The target was a TOBE domain-containing protein from Hyphomicrobiales, possibly just one domain of the full protein. Its site combined a hydrophobic patch of strand residues with neighbouring loops and helical segments that carried several polar and charged side chains.

Target sequence: MGEANFLPAKVSRTAGDEAEVETALGRAVLPAAAFVSGSPVDGQAVTLCIRPEHFRSAQADEPTVSLGRGRITGSAFFGTHHRCHVAADGMVLTAHLPQTETPDVGAELDLRLTADSIVVLQDGAGV

The binder was a nanobody (VHH) with this starting sequence: QVQLQESGGGLVQAGGSLRLSCAASGNISSIIMMGWYRQAPGKEREFVAAIVLESLTTYADSVKGRFTISRDNAKNTVYLQMNSLKPEDTAVYYCASNNPAYWGQGTQVTVSS

Numbering runs sequentially along each chain and follows no antibody scheme. All structures and binding outcomes here were computed, and none were measured.

In the starting model, the nanobody's CDR2 covered target F6, C49 and L121 and formed a salt bridge with target R51. CDR1 lay against target H54 and V119, CDR3 met target A33, A34 and D116, and framework residues Y37 and F47 held the target loop around V36.

The first candidate carried T58W in CDR2, where the threonine rested against target A125. Predicted binding by this variant trailed far behind that of the starting design. No reliable bound arrangement emerged, so there were no new contacts to inspect. The indole was probably too bulky for this spot.

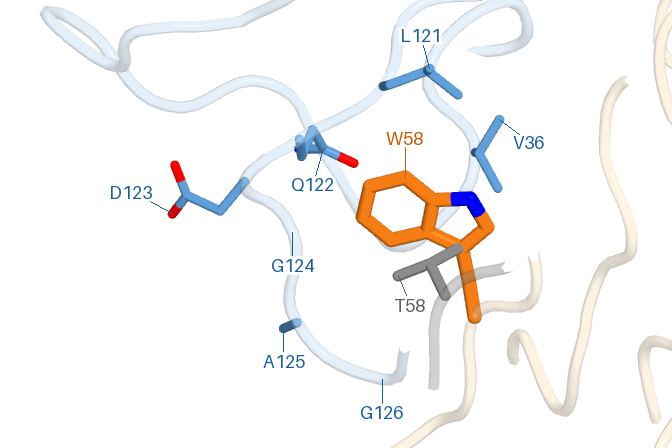
T58W near target V36, L121 and A125, with the old side chain gray, the new one orange and target residues blue. The close-ups each come from a single predicted structure, whose polar contacts are dashed; a bond that most other predictions lack is treated as absent in the text.

L56I changed a CDR2 leucine that touched target F6, L121 and V127. The computed affinity held about steady, and the starting design stayed in place. Isoleucine kept F6 and L121 but lost V127, which suggested that the V127 contact mattered little.

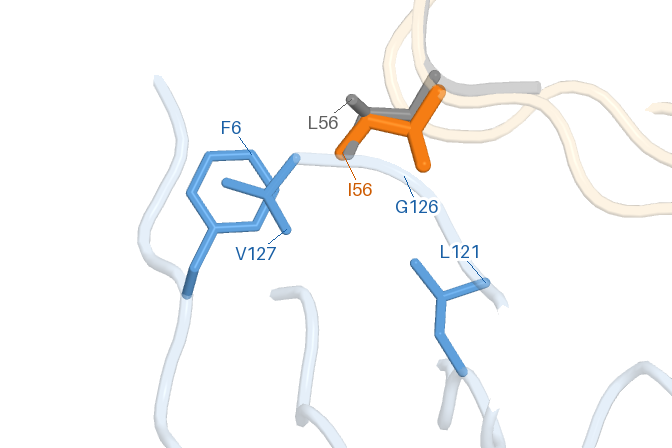
L56I beside target F6, L121 and V127.

A50I replaced a CDR2 alanine that only grazed target V36. Built from the starting design, this variant was predicted to be much the weaker binder. The model could not place it on the target with confidence. An alanine with little contact can still occupy a tight space, and isoleucine may have overfilled it.

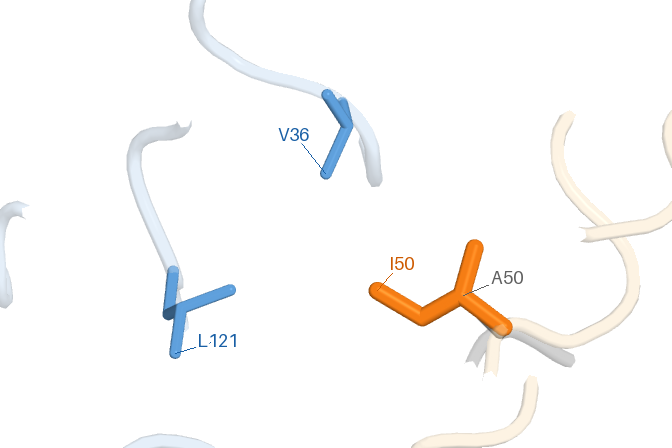
A50I with target V36 and L121.

A50V put a smaller branched side chain at the same position, where alanine brushed target V36. Modelled engagement of the target waned sharply, again without a dependable complex. Even two extra methyl groups seemed too much, whether they crowded the target or the nanobody's own neighbouring residues.

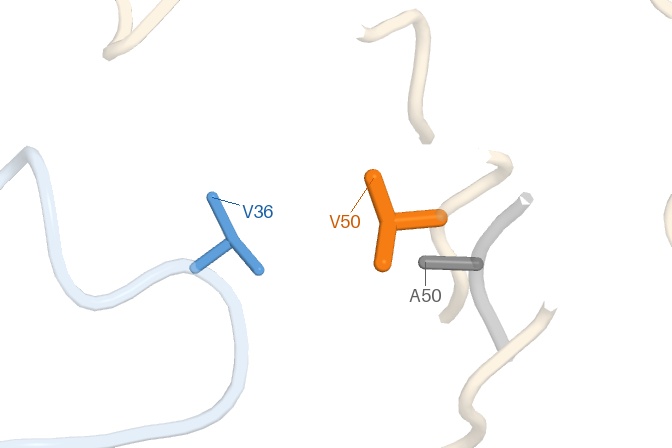
A50V next to target V36.

E54Y replaced the CDR2 glutamate that formed the salt bridge with target R51. Predicted binding fell short of that of the starting design. Tyrosine lay against target M1 and R51 and hydrogen-bonded to the arginine, but these contacts apparently did not make up for the lost charge pairing.

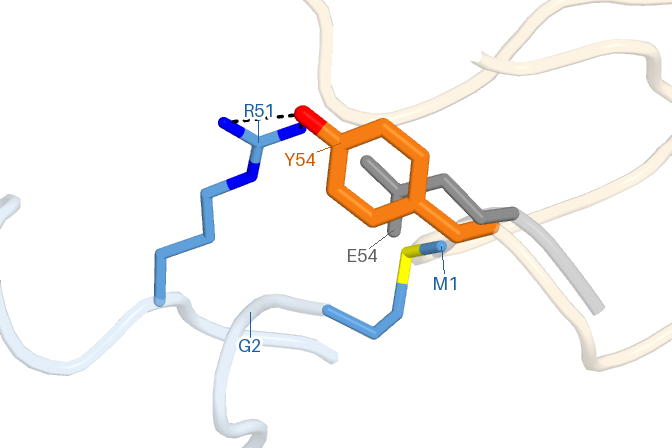
E54Y with target M1, G2 and R51.

E54Q exchanged that same partner of target R51 for its neutral amide. The computed affinity declined. Glutamine found no lasting contact with the target, and binder L53 also lost touch with target C49. Because glutamine is nearly the same shape as glutamate, this pointed to the negative charge as the useful feature.

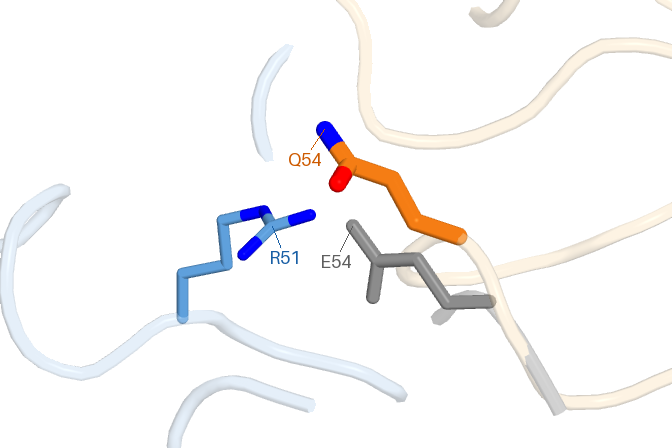
E54Q beside target R51.

N98A shortened a CDR3 asparagine that made only glancing contact with target V119. The variant was predicted to be a far weaker binder than the starting design, and its placement on the target was uncertain. So slight a contact did not explain the loss, although the asparagine may have helped shape CDR3 through hydrogen bonding.

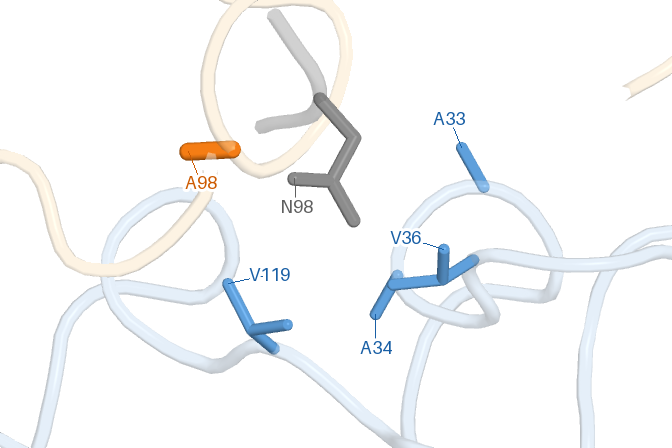
N98A near target A33, A34, V36 and V119.

The next candidate combined L53I and T57V in CDR2. Binder L53 sat against target A4, F6, C49 and R51, while binder T57 shared a backbone-to-backbone hydrogen bond with target G126. Modelled engagement persisted essentially unchanged, and neither replacement was kept. Isoleucine retained A4, F6 and R51 but lost C49, and valine merely skimmed G126. The lost contacts looked dispensable, though opposing effects of the replacements could have cancelled.

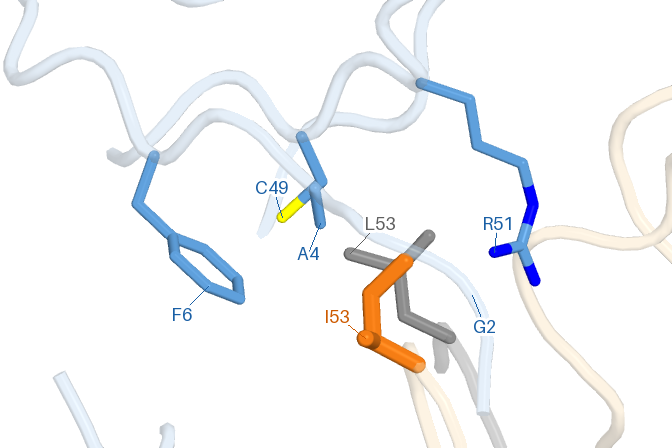
L53I among target A4, F6, C49 and R51.

S29K changed a CDR1 serine that lightly touched target H54. Predicted binding surpassed that of the starting design, making this the best design so far. Lysine only brushed target R51 and H54, so the contacts offered no clear reason for the gain.

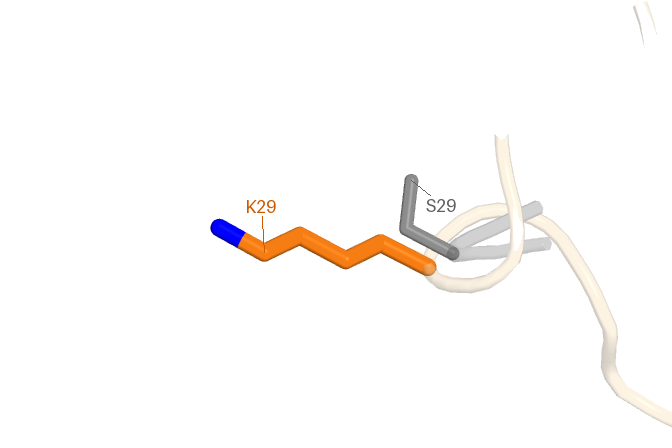
S29K, with no target residue close enough to be drawn.

On that background, K29D and I32V were made together in CDR1. The lysine had skimmed target R51 and H54, and the isoleucine had leaned on target H54, S117 and V119. The computed affinity improved, and both replacements were carried forward. Binder D29 made a backbone hydrogen bond to target H54, while binder V32 kept S117 and V119 but let go of H54. Aspartate may have suited the surroundings of target R51, or valine may have eased the fit, but neither replacement was tested alone.

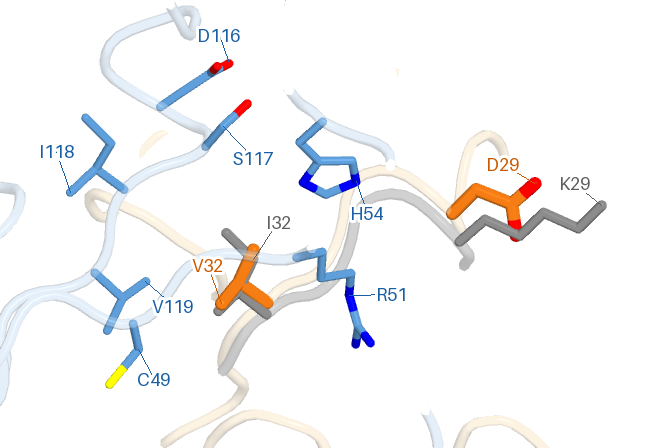
K29D and I32V with target R51, H54, S117 and V119.

M33F in CDR1 came paired with N99L in CDR3. The methionine touched target V36 and V119, and the asparagine met target A33, A34 and D116 while hydrogen-bonding to the backbone of target A115. Built from the best design so far, this variant was predicted to be much the weaker binder. Phenylalanine kept the methionine's partners, whereas leucine retained only A33. Losing the asparagine's contacts was a plausible cause, but the rigid aromatic ring could also have fitted poorly.

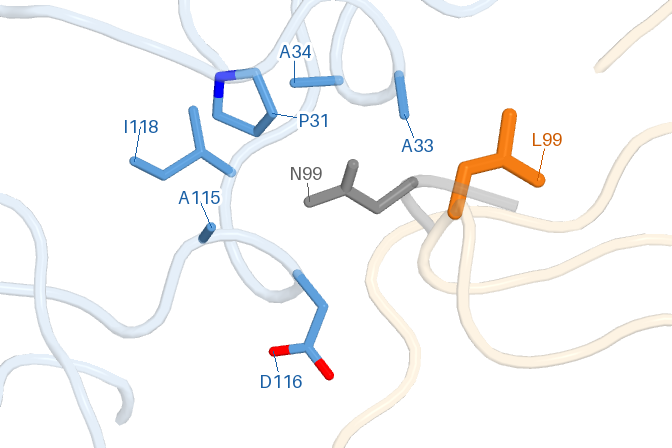
N99L near target A33, A34, A115 and D116.

N99I and P100W altered adjacent CDR3 residues. The asparagine had the contacts just described, including its bond to target A115, and the proline rested on target A33. Modelled engagement stayed about level, so the pair was not adopted. Isoleucine lay against target A34, F35 and V36, and tryptophan spread over target P31, A33, A115 and D116. This broader packing may have offset the missing hydrogen bond.

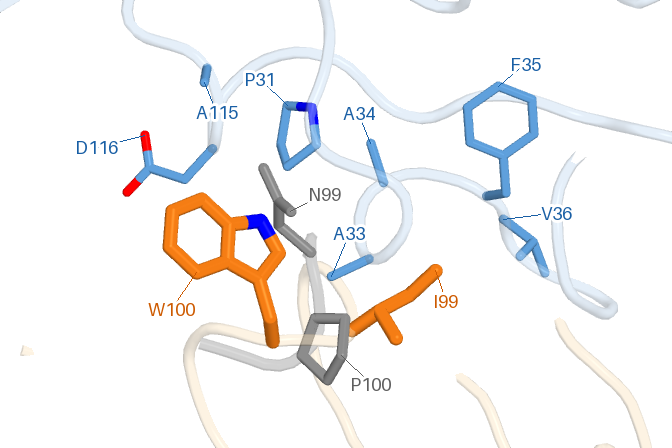
N99I and P100W with target P31, A33 to V36, A115 and D116.

T58R returned to the CDR2 threonine, which now made only faint contact with target V36 and L121. Predicted binding lagged far behind that of the best design so far. Arginine did settle against L121, so the contacts alone did not account for the drop. Taken with T58W, the result suggested that this position tolerated large side chains poorly.

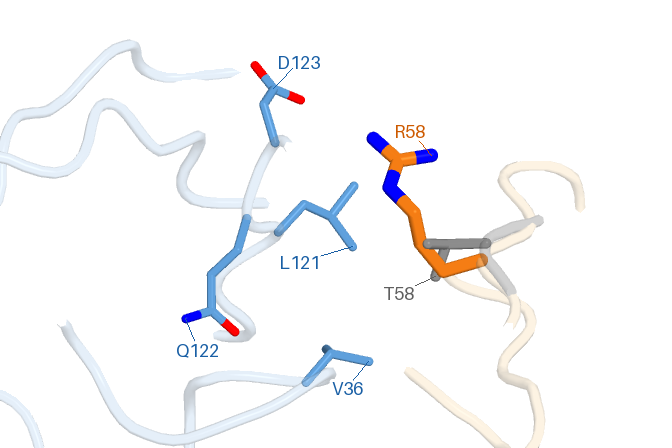
T58R beside target V36, L121, Q122 and D123.

D29N in CDR1 was combined with L53S in CDR2. The aspartate had its backbone hydrogen bond to target H54, and the leucine lay against target F6, C49 and R51. The computed affinity declined steeply, and no convincing complex was found. Putting a small polar serine on a hydrophobic patch seemed the likelier cause, but a contribution from D29N could not be excluded.

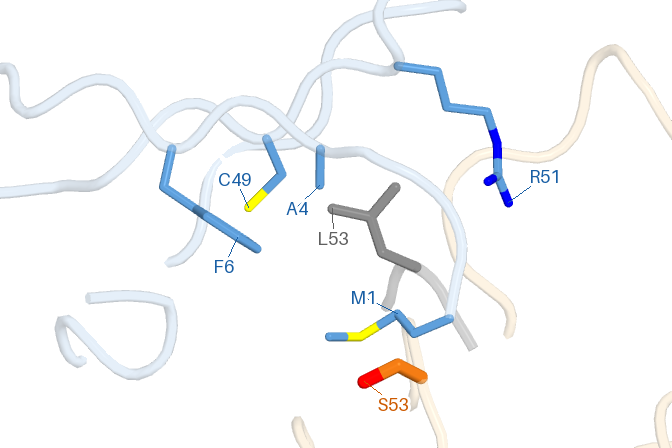
L53S laid onto the earlier design's pose, near target A4, F6, C49 and R51.

V32W enlarged the CDR1 valine that contacted target S117 and V119. This variant was expected to bind far more weakly than the best design so far, and the model gave it no trustworthy position on the target. Both isoleucine and valine had fitted here, so tryptophan probably exceeded the available room.

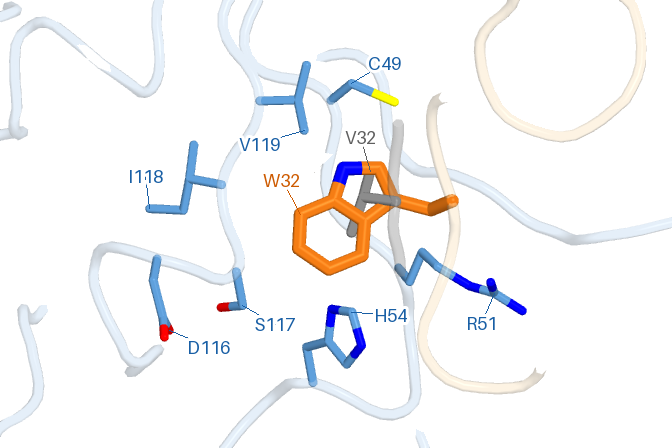
V32W among target R51, H54, S117 and V119.

L56S replaced the CDR2 leucine covering target F6 and L121. Modelled engagement fell away sharply, leaving no well-defined binding mode. Since isoleucine had been tolerated earlier, the position appeared to need a sizeable hydrophobic side chain more than one exact shape.

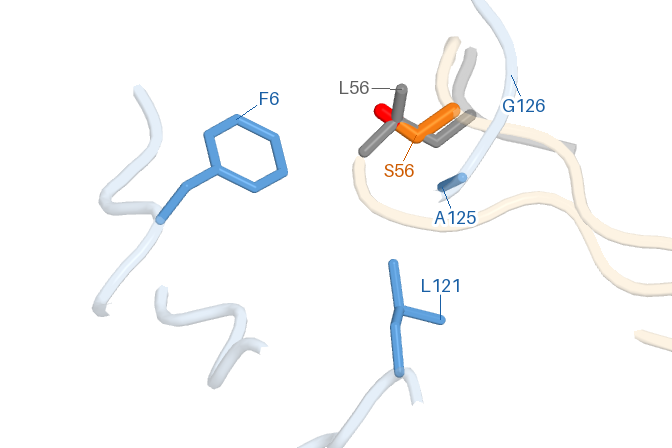
L56S with target F6, L121, A125 and G126.

P100K changed the CDR3 proline that rested on target A33. Predicted binding exceeded that of the best design so far, and the replacement was kept. Lysine preserved the packing against A33 and added hydrogen bonds to the backbone of target A33 and F35. Its long side chain ends in a hydrogen-bond donor, which proline lacks, and reaching those backbone carbonyls likely explained the gain.

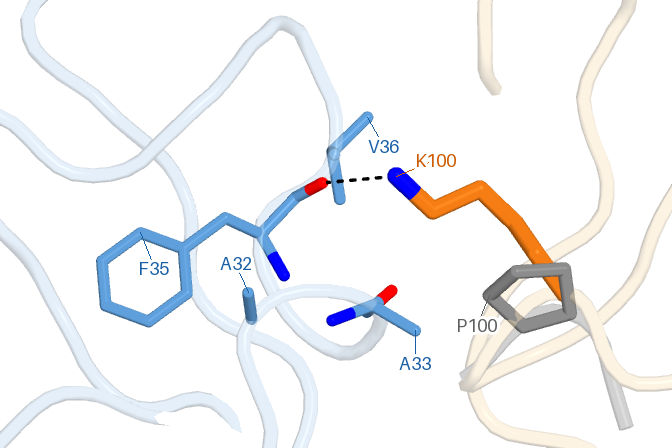
P100K beside target A32, A33, F35 and V36.

With that lysine in place, A50Y and L53Q were introduced in CDR2. The alanine just reached target V36, and the leucine nestled against target A4, F6, C49 and R51. The computed affinity dropped a long way, and the complex could not be modelled with confidence. Either replacement could have been responsible, since one added bulk where smaller additions had fared badly and the other put a polar amide on a largely nonpolar surface.

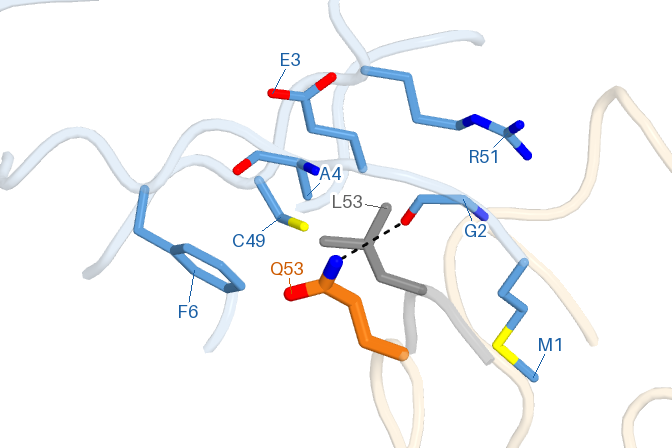
L53Q near target A4, F6, C49 and R51.

The best design overall carried S29D, I32V and P100K relative to the start. It was predicted to bind far better than the starting nanobody, and its interface was modelled with confidence.

Final sequence: QVQLQESGGGLVQAGGSLRLSCAASGNIDSIVMMGWYRQAPGKEREFVAAIVLESLTTYADSVKGRFTISRDNAKNTVYLQMNSLKPEDTAVYYCASNNKAYWGQGTQVTVSS

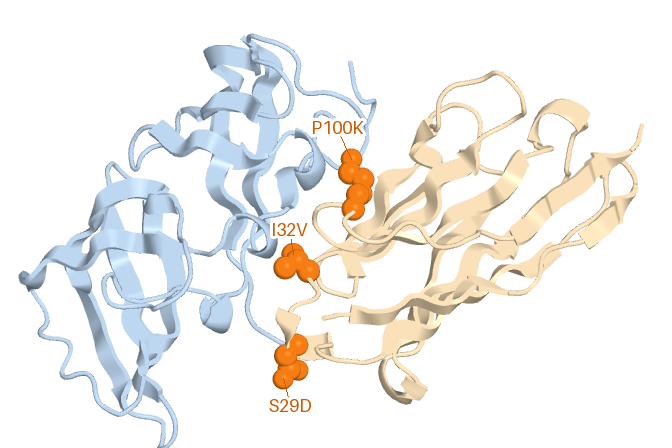
The whole final complex, with the target pale blue, the binder pale orange and the side chains changed by S29D, I32V and P100K as orange spheres.

Taken together, the predictions favored a binder that covered the target's strand patch with moderately sized hydrophobic side chains. Binder V32, M33 and V52 gathered around target V119, while binder L53 and L56 covered target F6, and isoleucine was tolerated in place of either leucine. Framework Y37 and F47 held the target's V36 loop, although they, like binder V52, were never varied.

Around that core, the predictions favored specific polar contacts. Target R51 was best served by a negative charge at binder position 54, and binder D29 and I31 used their backbones to bond to target H54 and R51, respectively. In CDR3, the preferred residues were asparagine at 98, which bonded to the backbone of target D116 in the final model, and lysine at 100, which reached the backbone of target A33 and F35.

The models disfavored enlarging binder A50, placing bulky residues at binder positions 32 or 58, neutralizing E54, trimming N98 to alanine and putting serine at 56. Polar residues at binder position 53 also looked risky, though they were only tested alongside other replacements.